The surface covered by the binder, an antibody Fv, spanned a helix, several strands and the adjoining loops of a DUF2188 domain-containing protein from Phenylobacterium. All structures and binding effects described here were predicted computationally, and none was measured.

Target sequence: MRTIEIVPAEGGWMVRSDAVENDLFFKSGASAESAAIRLAQGLADAGEHSDVQIYLRDGSLARRFTVPSIKRLEDVMALEMA

Starting Fv: VH: EVQLQQSGPELVQPGASVKISCKTSGYPLTDFDMHWVKQSHGKSLEWIGGIDFYDGETSYKQSFKDKATLTVDKSSSTAYMELNSLTSEDSAVYYCATLQLGYWGQGTLVTVSA VL: DILLTQSPAILSVSPGERVSFSCRASQSVQGNIHWFQQRINGSPRLLIEYVPNSNSGIPSRFSGSGSGTDFTLTINSVESEDIADYYCQQSNEKFLTFGSGTKLEIK

Structure prediction before any mutation:
Amino acid sequence: MRTIEIVPAEGGWMVRSDAVENDLFFKSGASAESAAIRLAQGLADAGEHSDVQIYLRDGSLARRFTVPSIKRLEDVMALEMA
Amino acid sequence: EVQLQQSGPELVQPGASVKISCKTSGYPLTDFDMHWVKQSHGKSLEWIGGIDFYDGETSYKQSFKDKATLTVDKSSSTAYMELNSLTSEDSAVYYCATLQLGYWGQGTLVTVSA
Amino acid sequence: DILLTQSPAILSVSPGERVSFSCRASQSVQGNIHWFQQRINGSPRLLIEYVPNSNSGIPSRFSGSGSGTDFTLTINSVESEDIADYYCQQSNEKFLTFGSGTKLEIK
């Protein structure tokens, strides 16, 4: 399970995840959401579940949802051999 | 508590325009998209379009591109949808919704008199 | 545009029965299907987001399943308060699409 967070930052929003090397900065929350969903969908194609969390500027969790993996048996066996 | 409060019902004549408001409260939603949805009586939900509060960028379903105009006012945390050149086919309940459609307004009934 | 086909248009069941709602997409939407309940005179209420995840506060009798093009919403044991219209919705693309809906009636 990968975690993807959309968190406030000075002047914008940050997408943070253990699946990427660097945090991604966006000026709008909408752009950050779009990027987070695209990352989660890419992880799903690679056989990984993602937990997406959206935080507001007061620190509250506004939305949380999981993007499920799309796994085939063959893909799972290939990942285990890697 | 997150709330989306829409303006009240409208009874208008054909050819007129109407502007529906959707005020957000409970915490700042002005950094996220607002979506608008039409529902004619007894029919399914239909996505009209969306607007990014930050830069005002819009996307519209093609059939609504010349019918609806979406705007935002960040200072009042309010989104607007204007419907122009109204006909009886525009009579419907119109909803606003945000945060991946997790929060919905109460709906605004628009009735275009015959 | 991605078309979502819901069938049947009307489901009529007795209290306590298990019921399933079908949603089929015209192309793969992966797991980007959401389900909404709309009671008479009410706003849509999000039940299932990114199948199979339940929205906060949704009764455990509701569950979602499927991937790709074929999706199902299931009510394990129907209650009278479940009388409503049910819609699927896709978010696989920037332009959102709703299904035509299925009306649940209780005998």

Numbering is sequential along each chain. Binder residues are labelled heavy or light, and all others belong to the target.

## Variant 1

Heavy Asp33→Ser replaced a CDR-H1 residue that only grazed target Ala30. Predicted binding was stronger, and the variant became the incumbent, the design on which later replacements were built. The serine lay close to Ala30 and target Glu33, so removing a negative charge may have eased repulsion.

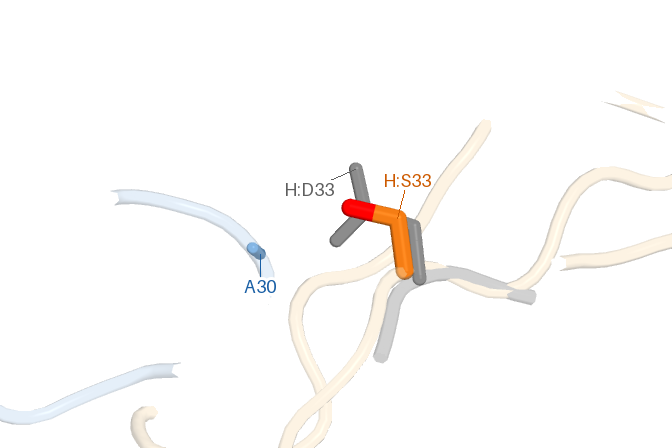
Heavy Asp33→Ser beside Ala30, with the old side chain gray, the new one orange and the target blue. In every panel, a dashed line is a polar contact in that particular model; the text follows the consensus of the predictions, so the two can differ.

## Variant 2

Heavy Gln100→Gly removed a CDR-H3 side chain that hydrogen-bonded to target Glu33 and packed against Phe65. In CDR-L2, light Pro52→Ser and light Asn53→Thr changed residues touching Pro68 and Thr66, respectively. The combination was computed to be favorable and was kept. The threonine preserved a hydrogen bond to the Thr66 backbone and reached Phe65, while light Gln30 gained a bond to Asp45. The glycine and serine made little contact, and no single replacement could be credited.

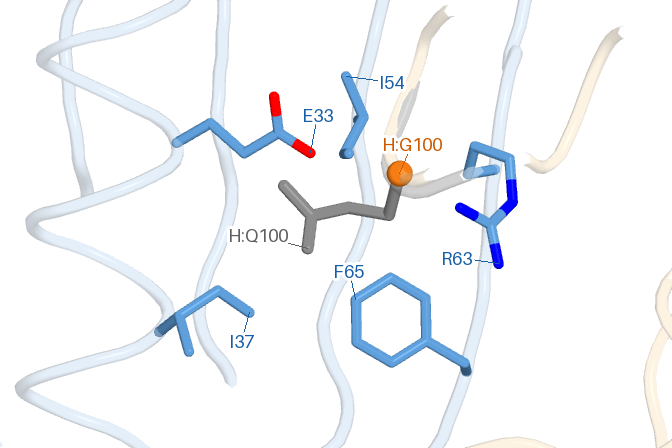
Heavy Gln100→Gly among target Glu33, Arg63 and Phe65.

## Variant 3

Heavy Tyr103→Val altered a CDR-H3 residue that lay against target Arg63 and hydrogen-bonded to the Ala62 backbone. It was predicted to be deleterious and was dropped. Valine made no lasting contact, probably because it lacked both the reach and the hydroxyl of tyrosine.

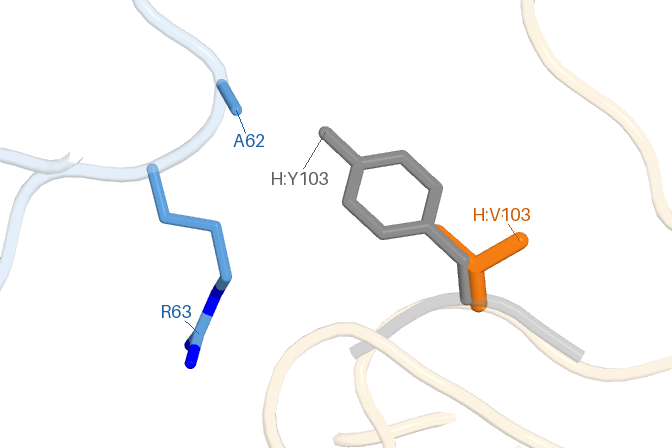
Heavy Tyr103→Val beside target Ala62 and Arg63.

## Variant 4

Heavy Gly100→Ser, heavy Tyr103→Leu and light Glu49→Ile all surrounded target Arg63. The glycine brushed it, the tyrosine packed against it, and the framework glutamate formed a salt bridge with it. Predicted binding was far weaker, and the incumbent stood. No reliable pose emerged, although loss of the charge pair was a plausible contributor.

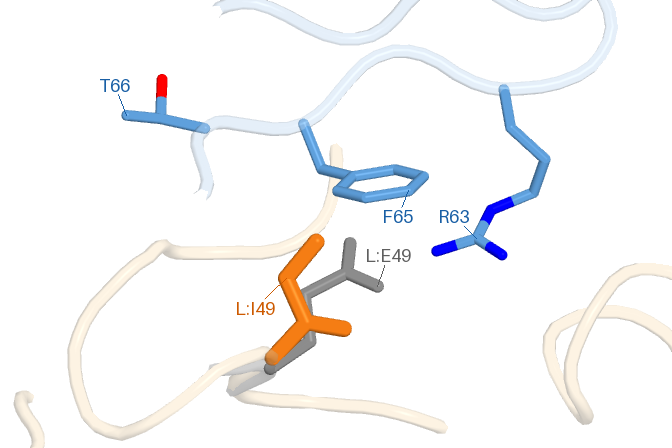
Light Glu49→Ile, overlaid on the earlier pose, with target Arg63, Phe65 and Thr66.

## Variant 5

Heavy Tyr27→Ile and heavy Phe32→Arg removed CDR-H1 rings, the first resting on target Leu56 and Arg57, the second on Trp13, Gly29 and Ile54. Light Glu49→Trp and light Asn55→Trp replaced the charge partner and a loose neighbor of Arg63. The set was computed to be highly unfavorable and was discarded. Its placement was uncertain, but a charge in a nonpolar patch or crowding near Arg63 could have been responsible.

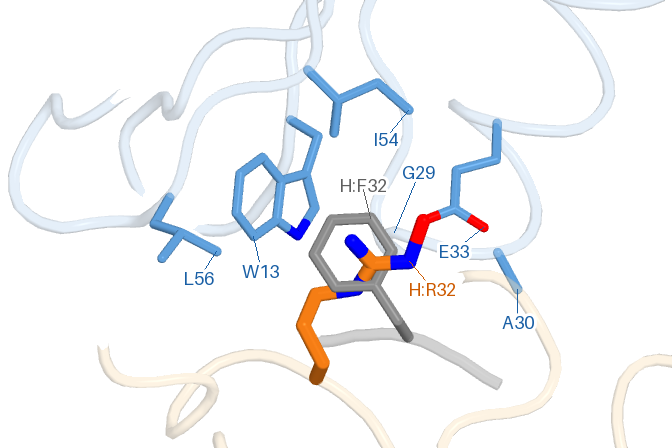
Heavy Phe32→Arg among target Trp13, Gly29 and Ile54.

## Variant 6

Heavy Gly102→Ala added a methyl group where CDR-H3 scarcely reached target Arg63. This was predicted to be beneficial and was carried forward. Alanine packed against the arginine, probably filling a small gap and perhaps also stiffening the loop.

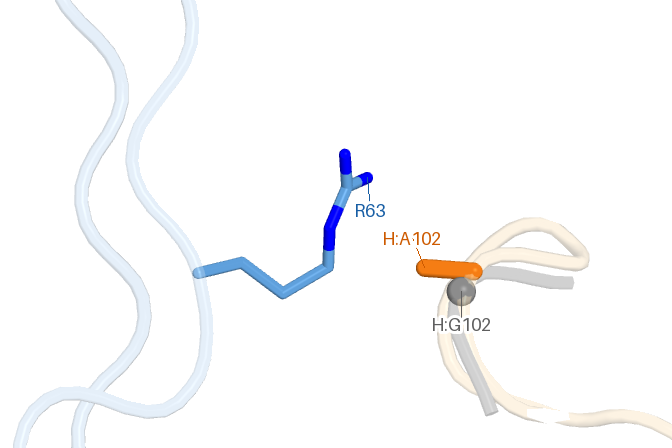
Heavy Gly102→Ala beside target Arg63.

## Variant 7

Light Glu49→Phe, light Ser52→Arg and light Thr53→Ser changed residues that, respectively, paired with target Arg63, skimmed Pro68 and bonded to the Thr66 backbone. Predicted binding was much weaker, leaving the incumbent in place. The new contacts could not be assigned, though phenylalanine had no charge with which to sustain the salt bridge.

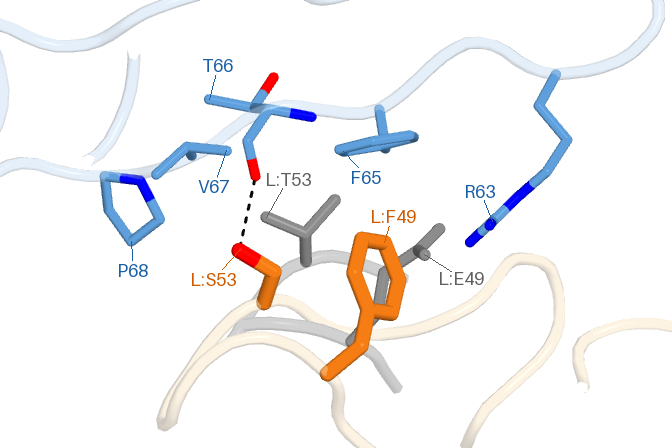
Light Thr53→Ser and light Glu49→Phe near target Arg63, Phe65 and Thr66.

## Variant 8

Heavy Tyr54→His altered a CDR-H2 contact with target Lys27 and Ser28. Alongside it, light Glu49→Ile removed the acid facing Arg63, and light Tyr50→Val the ring covering Phe65 and Val67. The variant was predicted to be strongly deleterious and was set aside. Without a dependable pose, the cost could not be divided between lost charge and lost aromatic surface.

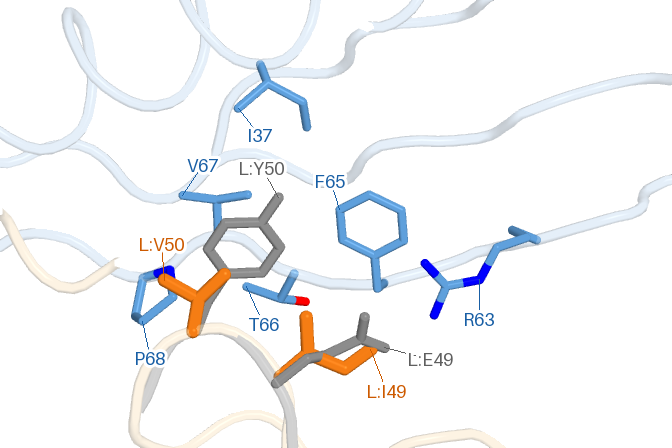
Light Tyr50→Val and light Glu49→Ile, overlaid on the earlier pose, with target Arg63, Phe65 and Val67.

## Variant 9

Heavy Ser33→His and heavy Gly100→Arg enlarged small residues bordering target Ala30 and Glu33, respectively. Heavy Tyr54→Met changed the ring on Lys27 and Ser28, and heavy Leu99→Asn the side chain against Ile54 and Arg63. Together they were computed to be very unfavorable, and none was kept. The binding geometry was unresolved, leaving crowding and lost hydrophobic packing as possible causes.

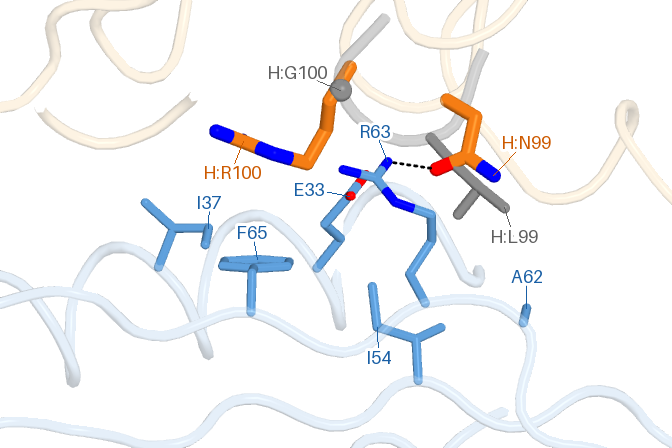
Heavy Leu99→Asn and heavy Gly100→Arg among target Glu33, Ile54 and Arg63.

## Variant 10

Heavy Asp31→Phe and light Glu93→Ser removed acids paired with target Arg57 and Arg38, respectively. Heavy Asp52→Arg replaced a hydrogen-bond partner of Ser28, and light Gln30→Ser a marginal contact with Gln41, Asp45 and Ile70. Predicted binding was far weaker, so the incumbent remained. No trustworthy complex was obtained, but losing three acids probably spoiled the charge match with the target.

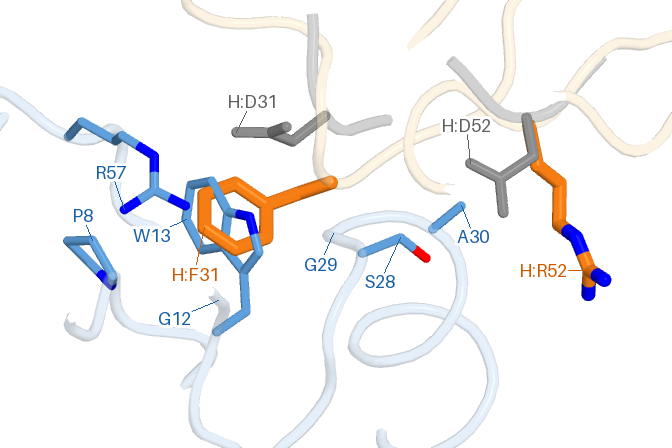
Heavy Asp31→Phe and heavy Asp52→Arg, overlaid on the earlier pose, with target Trp13, Ser28 and Arg57.

## Variant 11

Heavy Asp31→His was tested alone. Besides pairing with target Arg57, this CDR-H1 aspartate packed against and hydrogen-bonded to Trp13, and its backbone bonded to those of Gly29 and Ala30. The replacement was computed to be unfavorable and was not retained. Histidine held none of these contacts, suggesting that the short acid helped seat the loop.

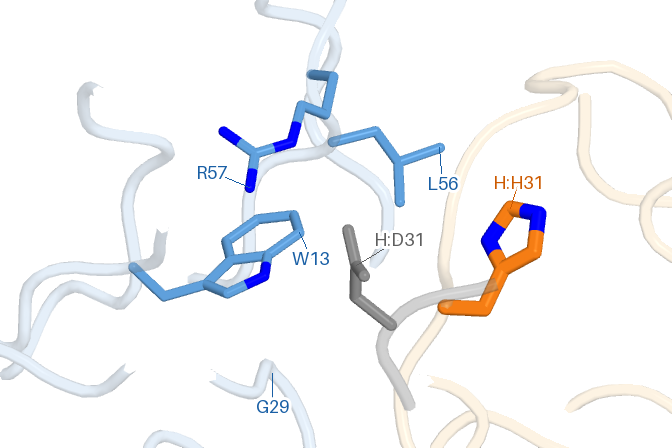
Heavy Asp31→His near target Trp13, Gly29 and Arg57.

## Variant 12

Heavy Ser33→Gly, heavy Tyr54→Lys and light Asn55→Arg changed residues lying, in turn, near target Ala30, against Lys27 and Ser28, and near Arg63. The combination was predicted to be deleterious and was dropped. Glycine and lysine kept their predecessors' contacts, and light Asn32 gained a bond to Gln41, but heavy Leu99 lost its packing on Ile54. The new arginine sat close to Arg63, making repulsion a likely contributor.

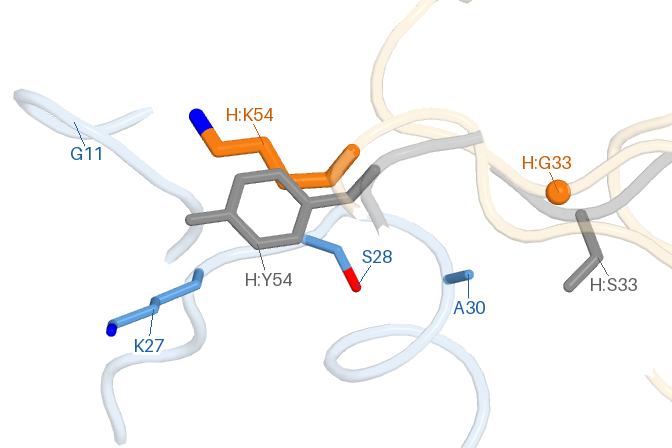
Heavy Tyr54→Lys and heavy Ser33→Gly beside target Lys27, Ser28 and Ala30.

## Variant 13

Light Gly31→Asn placed an amide at a CDR-L1 position that had no persistent target contact. It was predicted to be neutral, and the incumbent was unchanged. The asparagine hydrogen-bonded to Gln41 and the Pro68 backbone and rested on Ile70, so the contacts did not explain the absence of a gain.

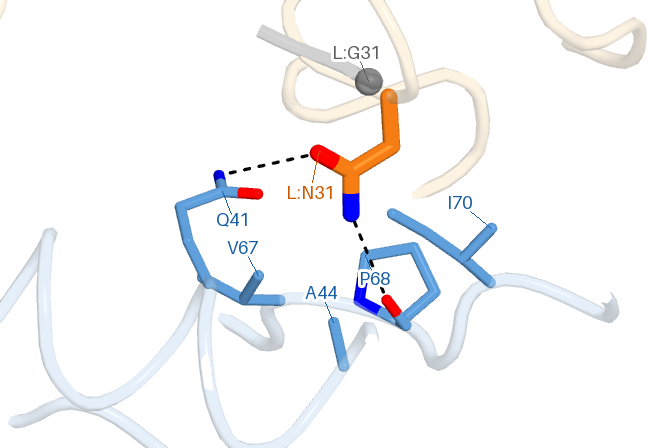
Light Gly31→Asn among target Gln41, Pro68 and Ile70.

## Variant 14

Light Tyr50→Ser removed the CDR-L2 ring lying across target Phe65 and Val67. It was computed to be highly unfavorable and was discarded. Serine reached only Phe65, and heavy Leu29, heavy Leu99 and heavy Tyr103 lost packing on Leu56, Ile54 and Arg63, respectively. The ring therefore seemed both to cover a hydrophobic patch and to steady the wider interface.

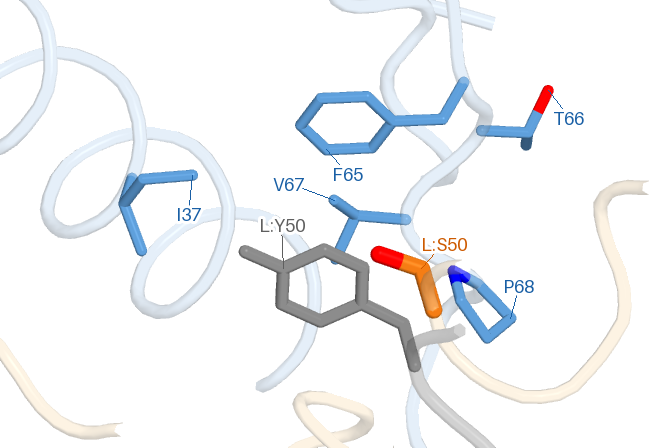
Light Tyr50→Ser beside target Phe65 and Val67.

## Variant 15

Heavy Gly100→Gln restored the original residue near target Glu33. It was joined by light Gly31→Asn at a noncontacting position, light Asn32→Ser at the edge of Gln41, and light Thr53→Ser against Thr66. Predicted binding was stronger, and all four were adopted. The glutamine hydrogen-bonded to Glu33 and Arg63 and packed against Ile37. Light Asn31 and light Ser32 both bonded to Gln41, the former also engaging Pro68 and Ile70, while light Ser53 kept the Thr66 contacts. The added hydrogen bonds may have outweighed the loss of heavy Tyr103 packing on Arg63, although the gain could not be traced to one replacement.

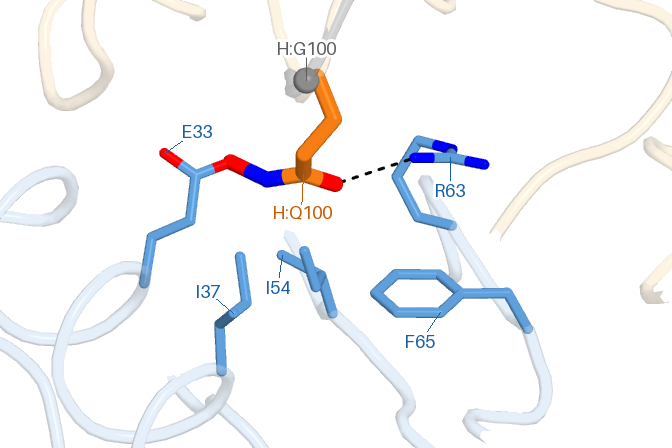
Heavy Gly100→Gln among target Glu33, Ile37 and Arg63.

## The resulting interface

Variant 15 was the best design overall, with a confidently modelled interface and far stronger predicted binding than the start. Its net replacements were heavy Asp33→Ser and Gly102→Ala, and light Gly31→Asn, Asn32→Ser, Pro52→Ser and Asn53→Ser.

Final Fv: VH: EVQLQQSGPELVQPGASVKISCKTSGYPLTDFSMHWVKQSHGKSLEWIGGIDFYDGETSYKQSFKDKATLTVDKSSSTAYMELNSLTSEDSAVYYCATLQLAYWGQGTLVTVSA VL: DILLTQSPAILSVSPGERVSFSCRASQSVQNSIHWFQQRINGSPRLLIEYVSSSNSGIPSRFSGSGSGTDFTLTINSVESEDIADYYCQQSNEKFLTFGSGTKLEIK

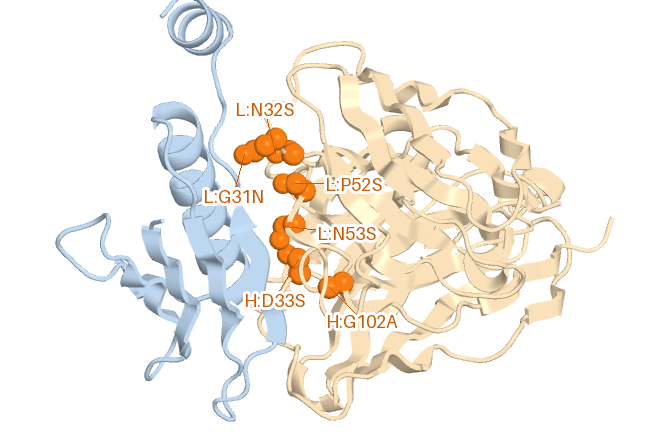
The final complex, with the target pale blue, the binder pale orange and side chains that differ from the start as orange spheres.

On the evidence of single replacements, the predictions favored an aromatic ring at light 50 over target Phe65 and Val67, an acid at heavy 31 beside Trp13 and Arg57, and tyrosine at heavy 103 reaching Ala62. They also favored alanine at heavy 102 against Arg63 and a small, uncharged residue at heavy 33.

Combined replacements gave less direct support to hydrophobic residues at heavy 32 and heavy 99, neutral hydrogen-bonding groups facing target Glu33 and Gln41, and glutamate at light 49. Every variant lacking that glutamate had far weaker predicted binding, although it was never replaced alone. The predictions argued against shrinking the contacting aromatic rings, removing acids paired with target arginines, or placing positive charge beside Arg63.